Nanobody design against a Eubacteriales shikimate kinase

A tryptophan on a helix was the landmark of this site on shikimate kinase, touched by all three binding loops of the starting nanobody. Around it lay other aromatic side chains and a lysine and arginine pair. All structures and binding outcomes here are computational predictions and have not been measured experimentally.

Target sequence: MRQIYYIGGSPCCGKSTVAELIAKKYNFQYFKVDDLLEVYINKGAKLGKPLLSKISEMSLDKIWLREPEVQNLEEQYIYNEMFEFILEDLNKLNNDVPIITEGAAFLPNLMSKSGVGKSNYICIVPTNEFQYEKYSQRPWVMQYLEGCSNKELAFENWMKRDYLFADTVLKEALKLGYSTLVVDGKRTIDENLDIIEEVFKFK

Starting nanobody: EVQLVESGGGLVQAGGSLRLSCAASGSTVSIEFIGWYRQAPGKQRVVVASILGSIYKSYSNSVKGRFTISRDNAKNTVYLQMNSLKPEDTAVYYCWLEDDDGDEYWGQGTQVTVSS

Co-folded model of the target and the binder:
Amino acid sequence: MRQIYYIGGSPCCGKSTVAELIAKKYNFQYFKVDDLLEVYINKGAKLGKPLLSKISEMSLDKIWLREPEVQNLEEQYIYNEMFEFILEDLNKLNNDVPIITEGAAFLPNLMSKSGVGKSNYICIVPTNEFQYEKYSQRPWVMQYLEGCSNKELAFENWMKRDYLFADTVLKEALKLGYSTLVVDGKRTIDENLDIIEEVFKFK
Amino acid sequence: EVQLVESGGGLVQAGGSLRLSCAASGSTVSIEFIGWYRQAPGKQRVVVASILGSIYKSYSNSVKGRFTISRDNAKNTVYLQMNSLKPEDTAVYYCWLEDDDGDEYWGQGTQVTVSS
Repeated sequence: MRQIYYIGGSPCCGKSTVAELIAKKYNFQYFKVDDLLEVYINKGAKLGKPLLSKISEMSLDKIWLREPEVQNLEEQYIYNEMFEFILEDLNKLNNDVPIITEGAAFLPNLMSKSGVGKSNYICIVPTNEFQYEKYSQRPWVMQYLEGCSNKELAFENWMKRDYLFADTVLKEALKLGYSTLVVDGKRTIDENLDIIEEVFKFK
Repeated sequence: EVQLVESGGGLVQAGGSLRLSCAASGSTVSIEFIGWYRQAPGKQRVVVASILGSIYKSYSNSVKGRFTISRDNAKNTVYLQMNSLKPEDTAVYYCWLEDDDGDEYWGQGTQVTVSS
């Protein structure tokens, strides 16, 4: 049986850093979903998948200035549409070496439907305060948003969309009995790694 | 540690094209934001094109429709295709990224000069 360990949840949580540490410490293959998102969007658009086609054509205003609730719902549909491509690529990896993978695309409902065990998944989300503080202090955030016609509204919508996404996946993970970790900046990366190692039963 | 090396700059006539490349090496840390900045003589360094979270591309108004940012993850390289170049595009172009931990990395820059 192939051993795959999934870190889901939302941005701002150090998921990639922990995944890299695990891959190095245990000699696992590391599958970086985020490196392939543009490939999956283009593939889905060519296949006529509705949300992947939509996002492939959206302006920055259409991405950020619509209601955060709509943005959150569409983000989940996007991950649902690309999940088969993620699975195809995971299945191409060497069966003899465990895989660590991470990404917001690993929604709790998709993990449950795929039969992913409770020792093989953790959902990691930030507190709203930690997320807001992280992005509001970064000068590149407003520089990136200069491409929008209303950068202040875009930022507010982005923060609310990410909060709604984190809240949604946290609640889904808890309902399904998956482990969760809420990041508020008080733990070091090594402390978070220790928690994740216990969930995955590496110790 | 991440090291960024830009290439592809040079002298080009107005209306011409250049393709800048940024090769990243040394680390596998998560990239939150990556993009291209430029600094014209006597001016502040400003973003011209960027990618947030691998999905969301943004362009400054001065380059929309003319510049295209793209990424080749197999080569760990980010590109800036610059078409319809104007003299006001003359600048040192920098590749920049910020990882998930907030650490920023800059390349050394590559000069682009657009003659009239």

Numbering runs sequentially along each chain and follows no antibody scheme. At the start, binder E32 and F33 in CDR1, L52 in CDR2, and W96 and E98 in CDR3 surrounded that tryptophan, target W140. Each step altered the current lead, the best binder design up to that point.

Step 1. Swapping D to E at position 100 presumably made the binder superior to the starting design at binding the target. Both residues hydrogen-bonded to target K134 through their backbone, but glutamate also lay against target G14 and S16 and bonded to the backbone of K15, S16 and T17. Its extra methylene probably brought the carboxylate within reach of those amides. The swap was kept.

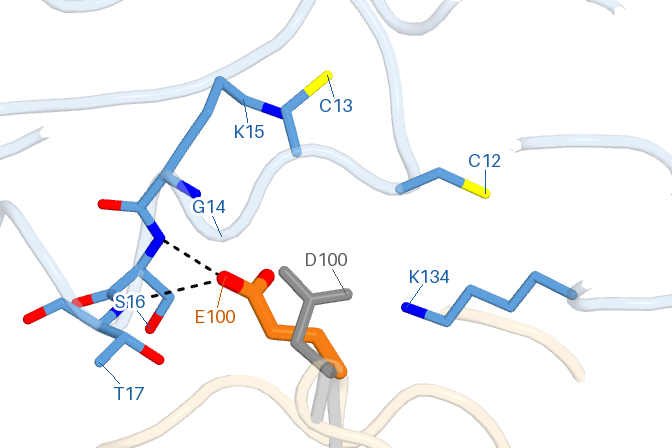
D to E at position 100, with the old side chain gray, the new one orange, and target residues including G14 to T17 and K134 blue. The close-ups each come from a single predicted structure, whose polar contacts are dashed; only those that persist from model to model count as bonds in the text.

Step 2. S to W at position 58, with E to D at position 100, was a probable impairment of binding, and a large one. The variant could not be placed reliably, so contacts offered no explanation. In the lead, binder S58 had touched target Y144 and binder E100 had held the target's G14 to T17 stretch, so either swap could have contributed. Both were dropped.

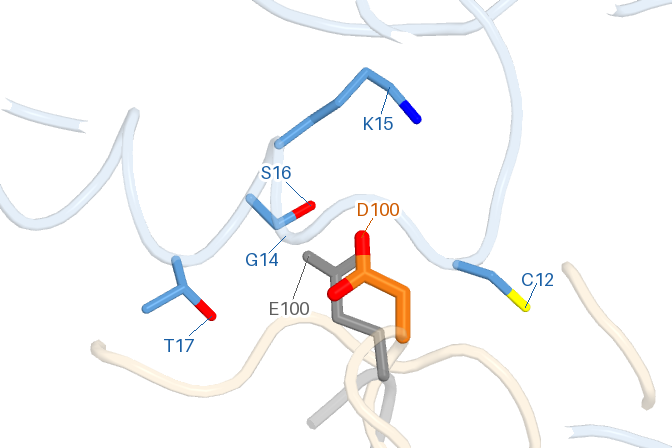
E to D at position 100, beside target G14, K15, S16 and T17.

Step 3. F to I at position 33 likely made the binder neither tighter nor looser than the current lead. Isoleucine met target W140 and Y144 as phenylalanine had, suggesting that a nonpolar side chain sufficed without a ring. A few contacts elsewhere lapsed, and the lead stayed unchanged.

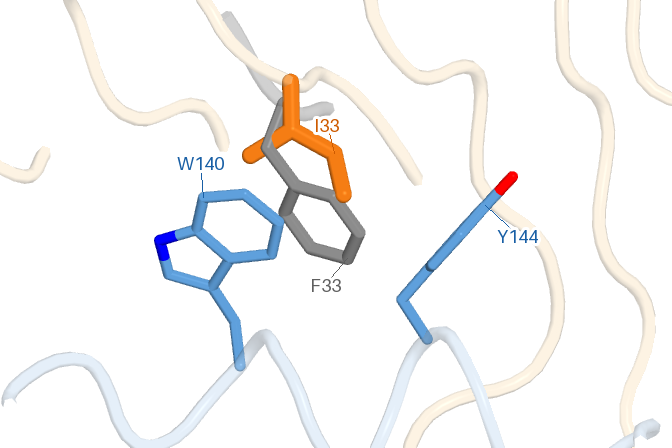
F to I at position 33, beside target W140 and Y144.

Step 4. With Y to V at position 56, the predicted grip on the target loosened sharply. Tyrosine had rested against target I63 and W64, whereas valine touched only Y144. It was probably too short to reach that hydrophobic patch, and the lead kept Y56.

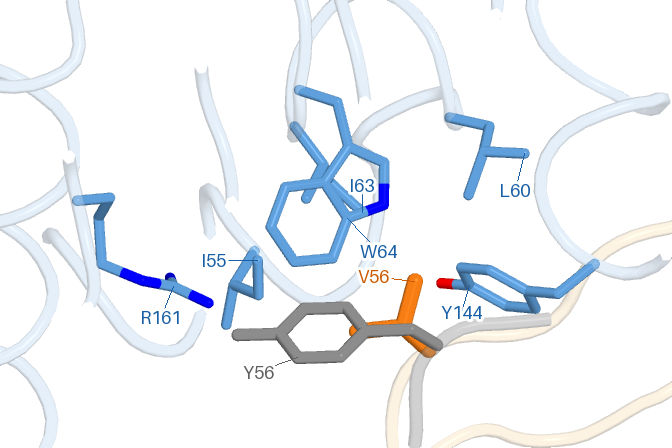
Y to V at position 56, near target I63, W64 and Y144.

Step 5. The variant with G to R at position 53 was predicted to be a better binder than the current lead. Glycine had made no lasting contact. Arginine lay along target P11 and W158, hydrogen-bonded to Y135 and formed a salt bridge with D162, apparently using both its long stem and its charged tip. It was carried forward.

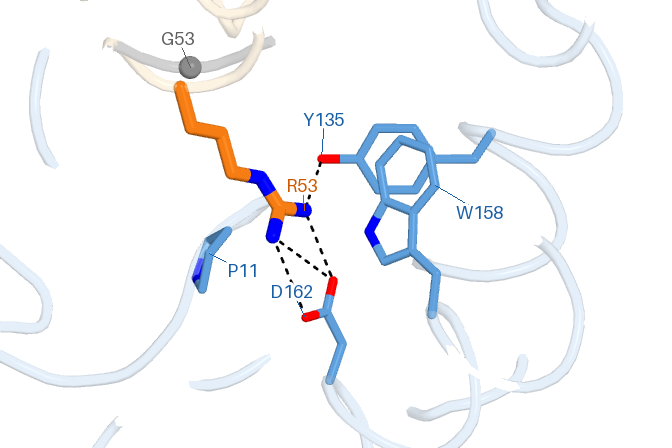
G to R at position 53, among target P11, Y135, W158 and D162.

Step 6. With L to W at position 52 and S to Y at position 54, binding was expected to fall far below the current lead's. Binder W52 kept leucine's aromatic neighbors, but Y54 lost serine's bond to the target D34 backbone and its contact with L37. Binder R53 and Y56 also lost packing, which suggested crowding in CDR2 without singling out either swap. Neither was kept.

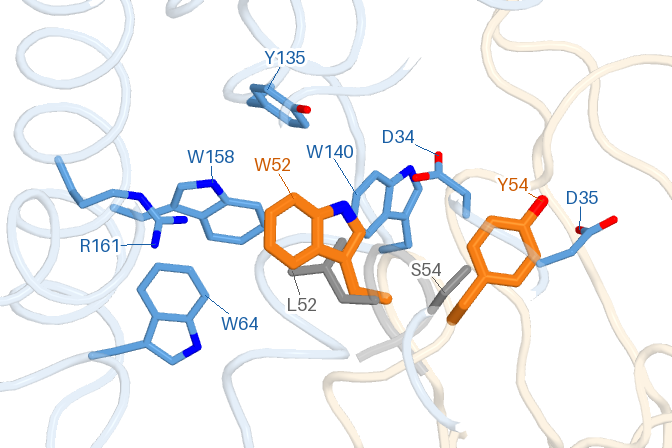
L to W at position 52 and S to Y at position 54, near target D34, W64, W140 and W158.

Step 7. L to S at position 52 presumably left the binder far inferior to the current lead in holding the target. Leucine had nestled among target W64, W140, Y144 and W158, while serine reached only Y144. A small polar group probably left this aromatic pocket underfilled, and binder L52 stayed.

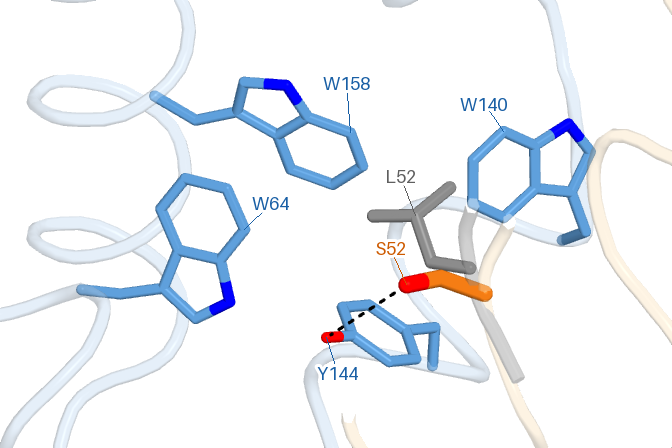
L to S at position 52, among target W64, W140, Y144 and W158.

Step 8. R to S at position 53 was a probable impairment of binding. Serine merely grazed target L37, giving up arginine's contacts with P11, Y135, W158 and D162. This supported the idea that the position needed reach, and the lead retained arginine.

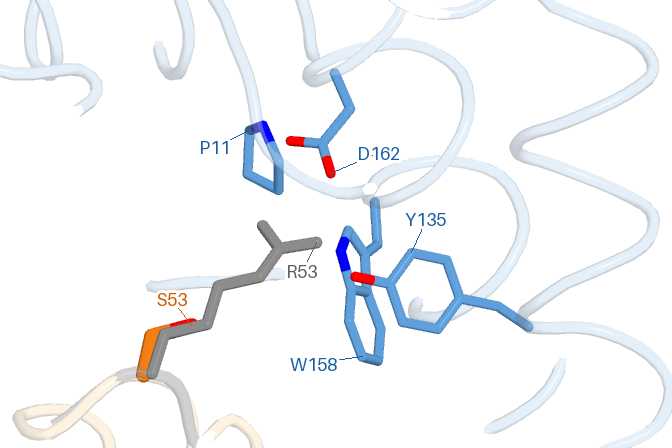
R to S at position 53, with target P11, Y135, W158 and D162.

Step 9. F to W at position 33, with S to N at position 58, likely made a much looser binder than the current lead. Binder W33 still touched target W140 and Y144, and binder N58 preserved serine's contacts with target L60 and Y144. The contacts did not explain the loss or assign it to one swap. Both were discarded.

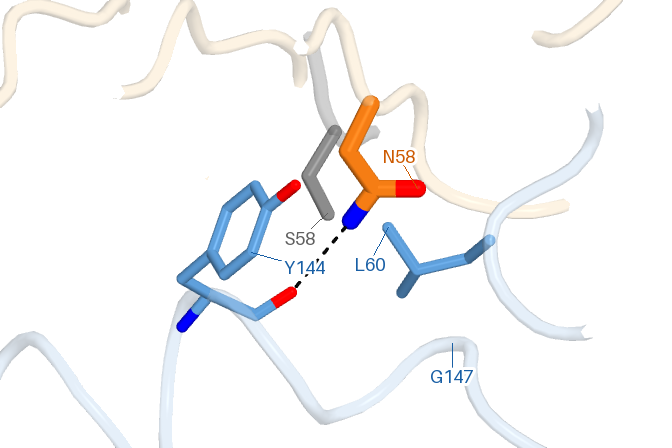
S to N at position 58, near target L60, Y144 and G147.

Step 10. With V to S at position 29 and E to S at position 98, the modeled grip neither tightened nor loosened. Position 29 only brushed the target in either form. Binder S98 kept its hold on target W140 but lost the salt bridge to R138, which binder E32 picked up, perhaps in compensation. The lead was unchanged.

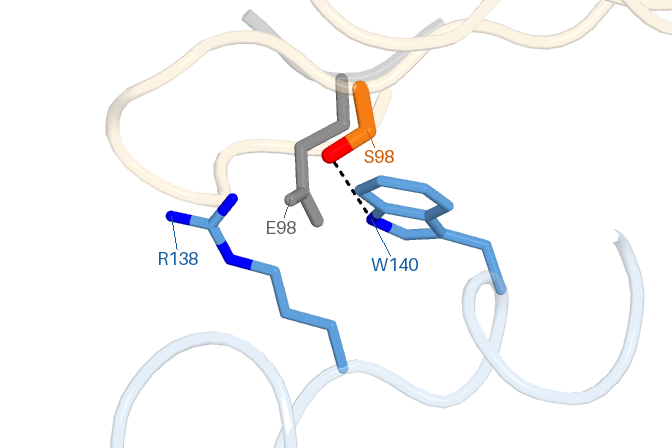
E to S at position 98, beside target R138 and W140.

Step 11. The variant with Y to F at position 56 was predicted to bind about as well as the current lead. Phenylalanine kept the contacts with target I55, I63 and W64 but lost the hydrogen bond to R161. The ring therefore seemed to matter more than the hydroxyl. Tyrosine remained in the lead.

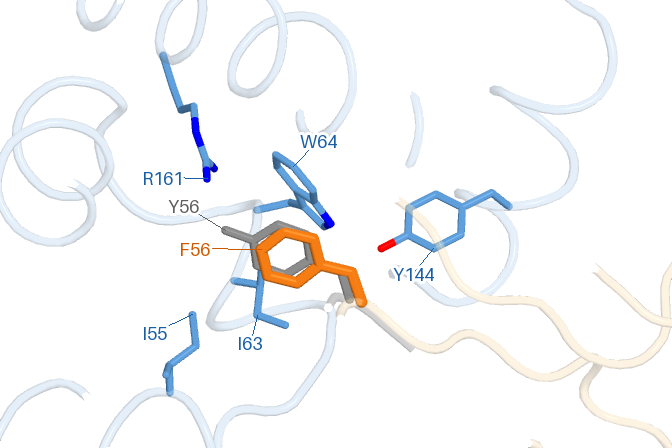
Y to F at position 56, near target I55, I63, W64 and R161.

Step 12. With F to I at position 33 and G to D at position 102, binding was expected to increase over the current lead. Binder I33 retained target W140 and Y144 as neighbors. Where glycine had only skimmed target R138, binder D102 leaned on it and formed salt bridges with it and K134. Since isoleucine alone had been neutral in step 3, albeit on an earlier lead, the added contact at 102 was the likelier cause. Both swaps were kept.

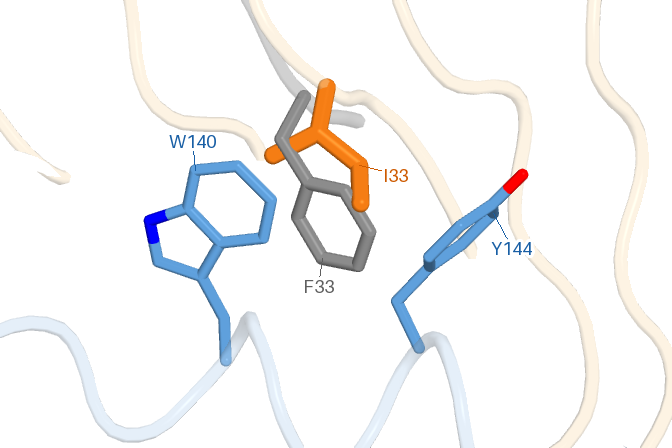
F to I at position 33, with target W140 and Y144.

Step 13. T to S at position 28, with S to N at position 58, presumably made the design an inferior binder to the current lead. Binder S28 kept its backbone bond to target K32, and binder N58 still met target L60 and Y144, leaving the decline unexplained. The pair was dropped.

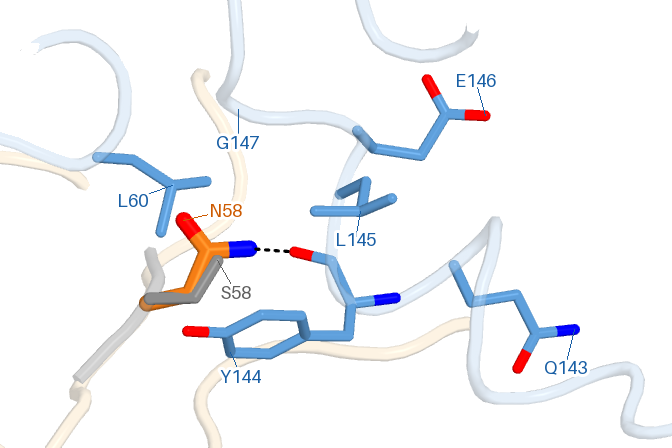
S to N at position 58, beside target L60 and Q143 to G147.

Step 14. D to E at position 102 was a probable wash for binding. Glutamate touched target K134 and R138 but kept a salt bridge only with R138. The extra length appeared to be tolerated without benefit, and aspartate stayed.

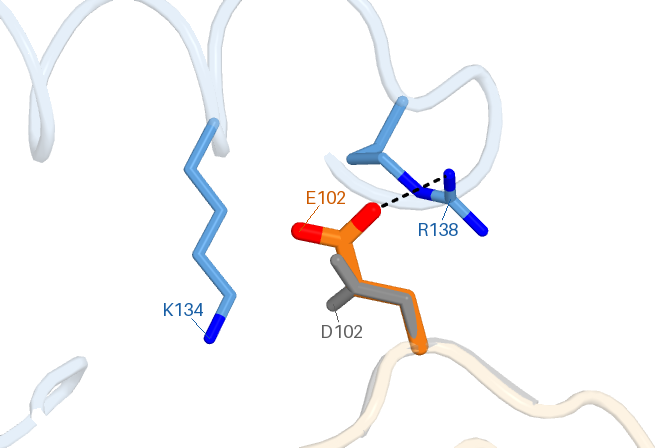
D to E at position 102, beside target K134 and R138.

Step 15. R to Q at position 53, with S to N at position 58, likely made the binder far looser than the current lead. Glutamine kept the hydrogen bond to target Y135 but lost P11, W158 and the D162 salt bridge. Binder N58 again matched serine's contacts, although every variant carrying it had fared worse. Both swaps may have contributed, and neither was kept.

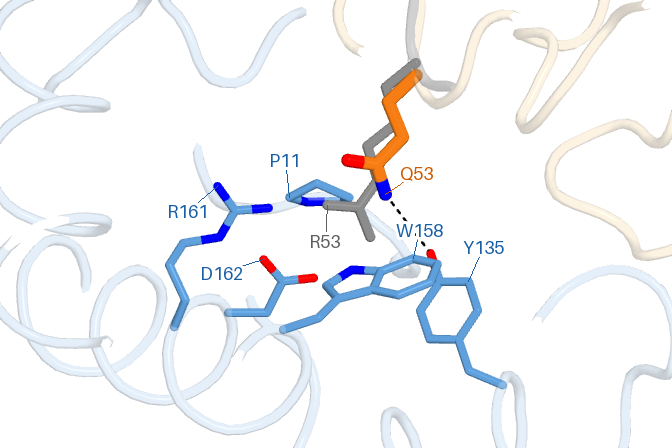
R to Q at position 53, among target P11, Y135, W158, R161 and D162.

Step 16. With Y to I at position 56, the computed grip loosened. Isoleucine still reached target I63 and W64 but lost target I55 and a backbone-mediated bond to Y144. A branched chain seemed to cover this patch less fully than a ring, and tyrosine stayed.

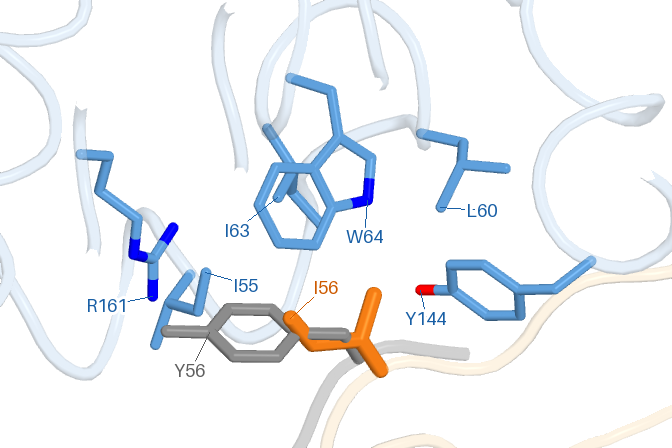
Y to I at position 56, near target I55, I63, W64 and Y144.

Step 17. The variant with D to N at position 102 was modeled as about as good a binder as the current lead. Asparagine lost both salt bridges yet still rested on target R138, as aspartate and glutamate had. That shared contact may have mattered more than charge. The lead kept aspartate.

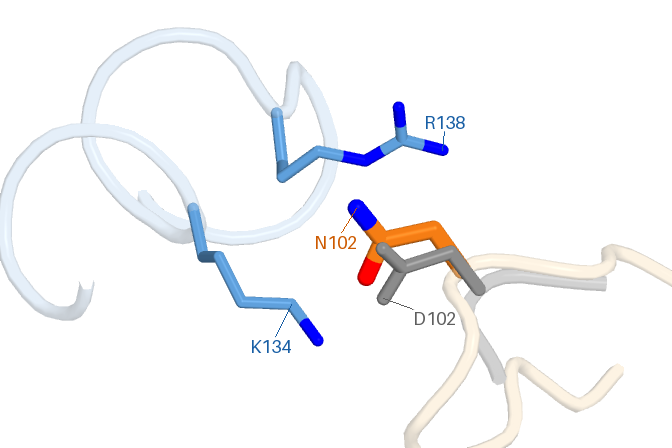
D to N at position 102, beside target K134 and R138.

Step 18. With S to P at position 50, binding was expected to stay level with the current lead. Proline settled against target Y144, which serine had scarcely reached, but the added nonpolar contact apparently brought no net gain. The swap was not adopted.

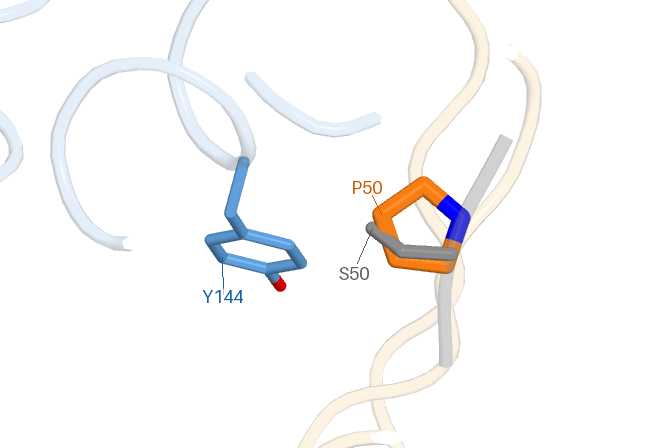
S to P at position 50, beside target Y144.

The best design overall came from step 12 and was predicted to bind far better than the start, with a confidently modeled interface. It carried F to I at position 33, G to R at position 53, D to E at position 100 and G to D at position 102.

Final nanobody: EVQLVESGGGLVQAGGSLRLSCAASGSTVSIEIIGWYRQAPGKQRVVVASILRSIYKSYSNSVKGRFTISRDNAKNTVYLQMNSLKPEDTAVYYCWLEDEDDDEYWGQGTQVTVSS

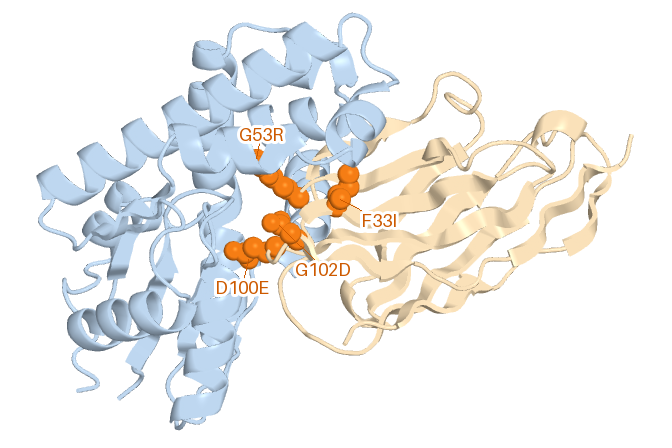
The whole final complex, with the target pale blue, the binder pale orange and the side chains that differ from the start as orange spheres.

For this target, the predictions favored a binder anchored through CDR2: leucine at 52 in the aromatic pocket beside target W140, arginine at 53 reaching target D162, and tyrosine or phenylalanine at 56 against target I55, I63 and W64. In CDR3 they favored glutamate at 100, long enough to meet the target backbone around K15 and S16, and probably aspartate, glutamate or asparagine at 102 against target R138. Binder position 33 accepted phenylalanine or isoleucine. The predictions disfavored serine at 52 or 53 and valine or isoleucine at 56. Tryptophan at 33 or 52, glutamine at 53, tyrosine at 54, serine at 28 and larger replacements for serine at 58 also warranted caution, though each appeared only in paired swaps.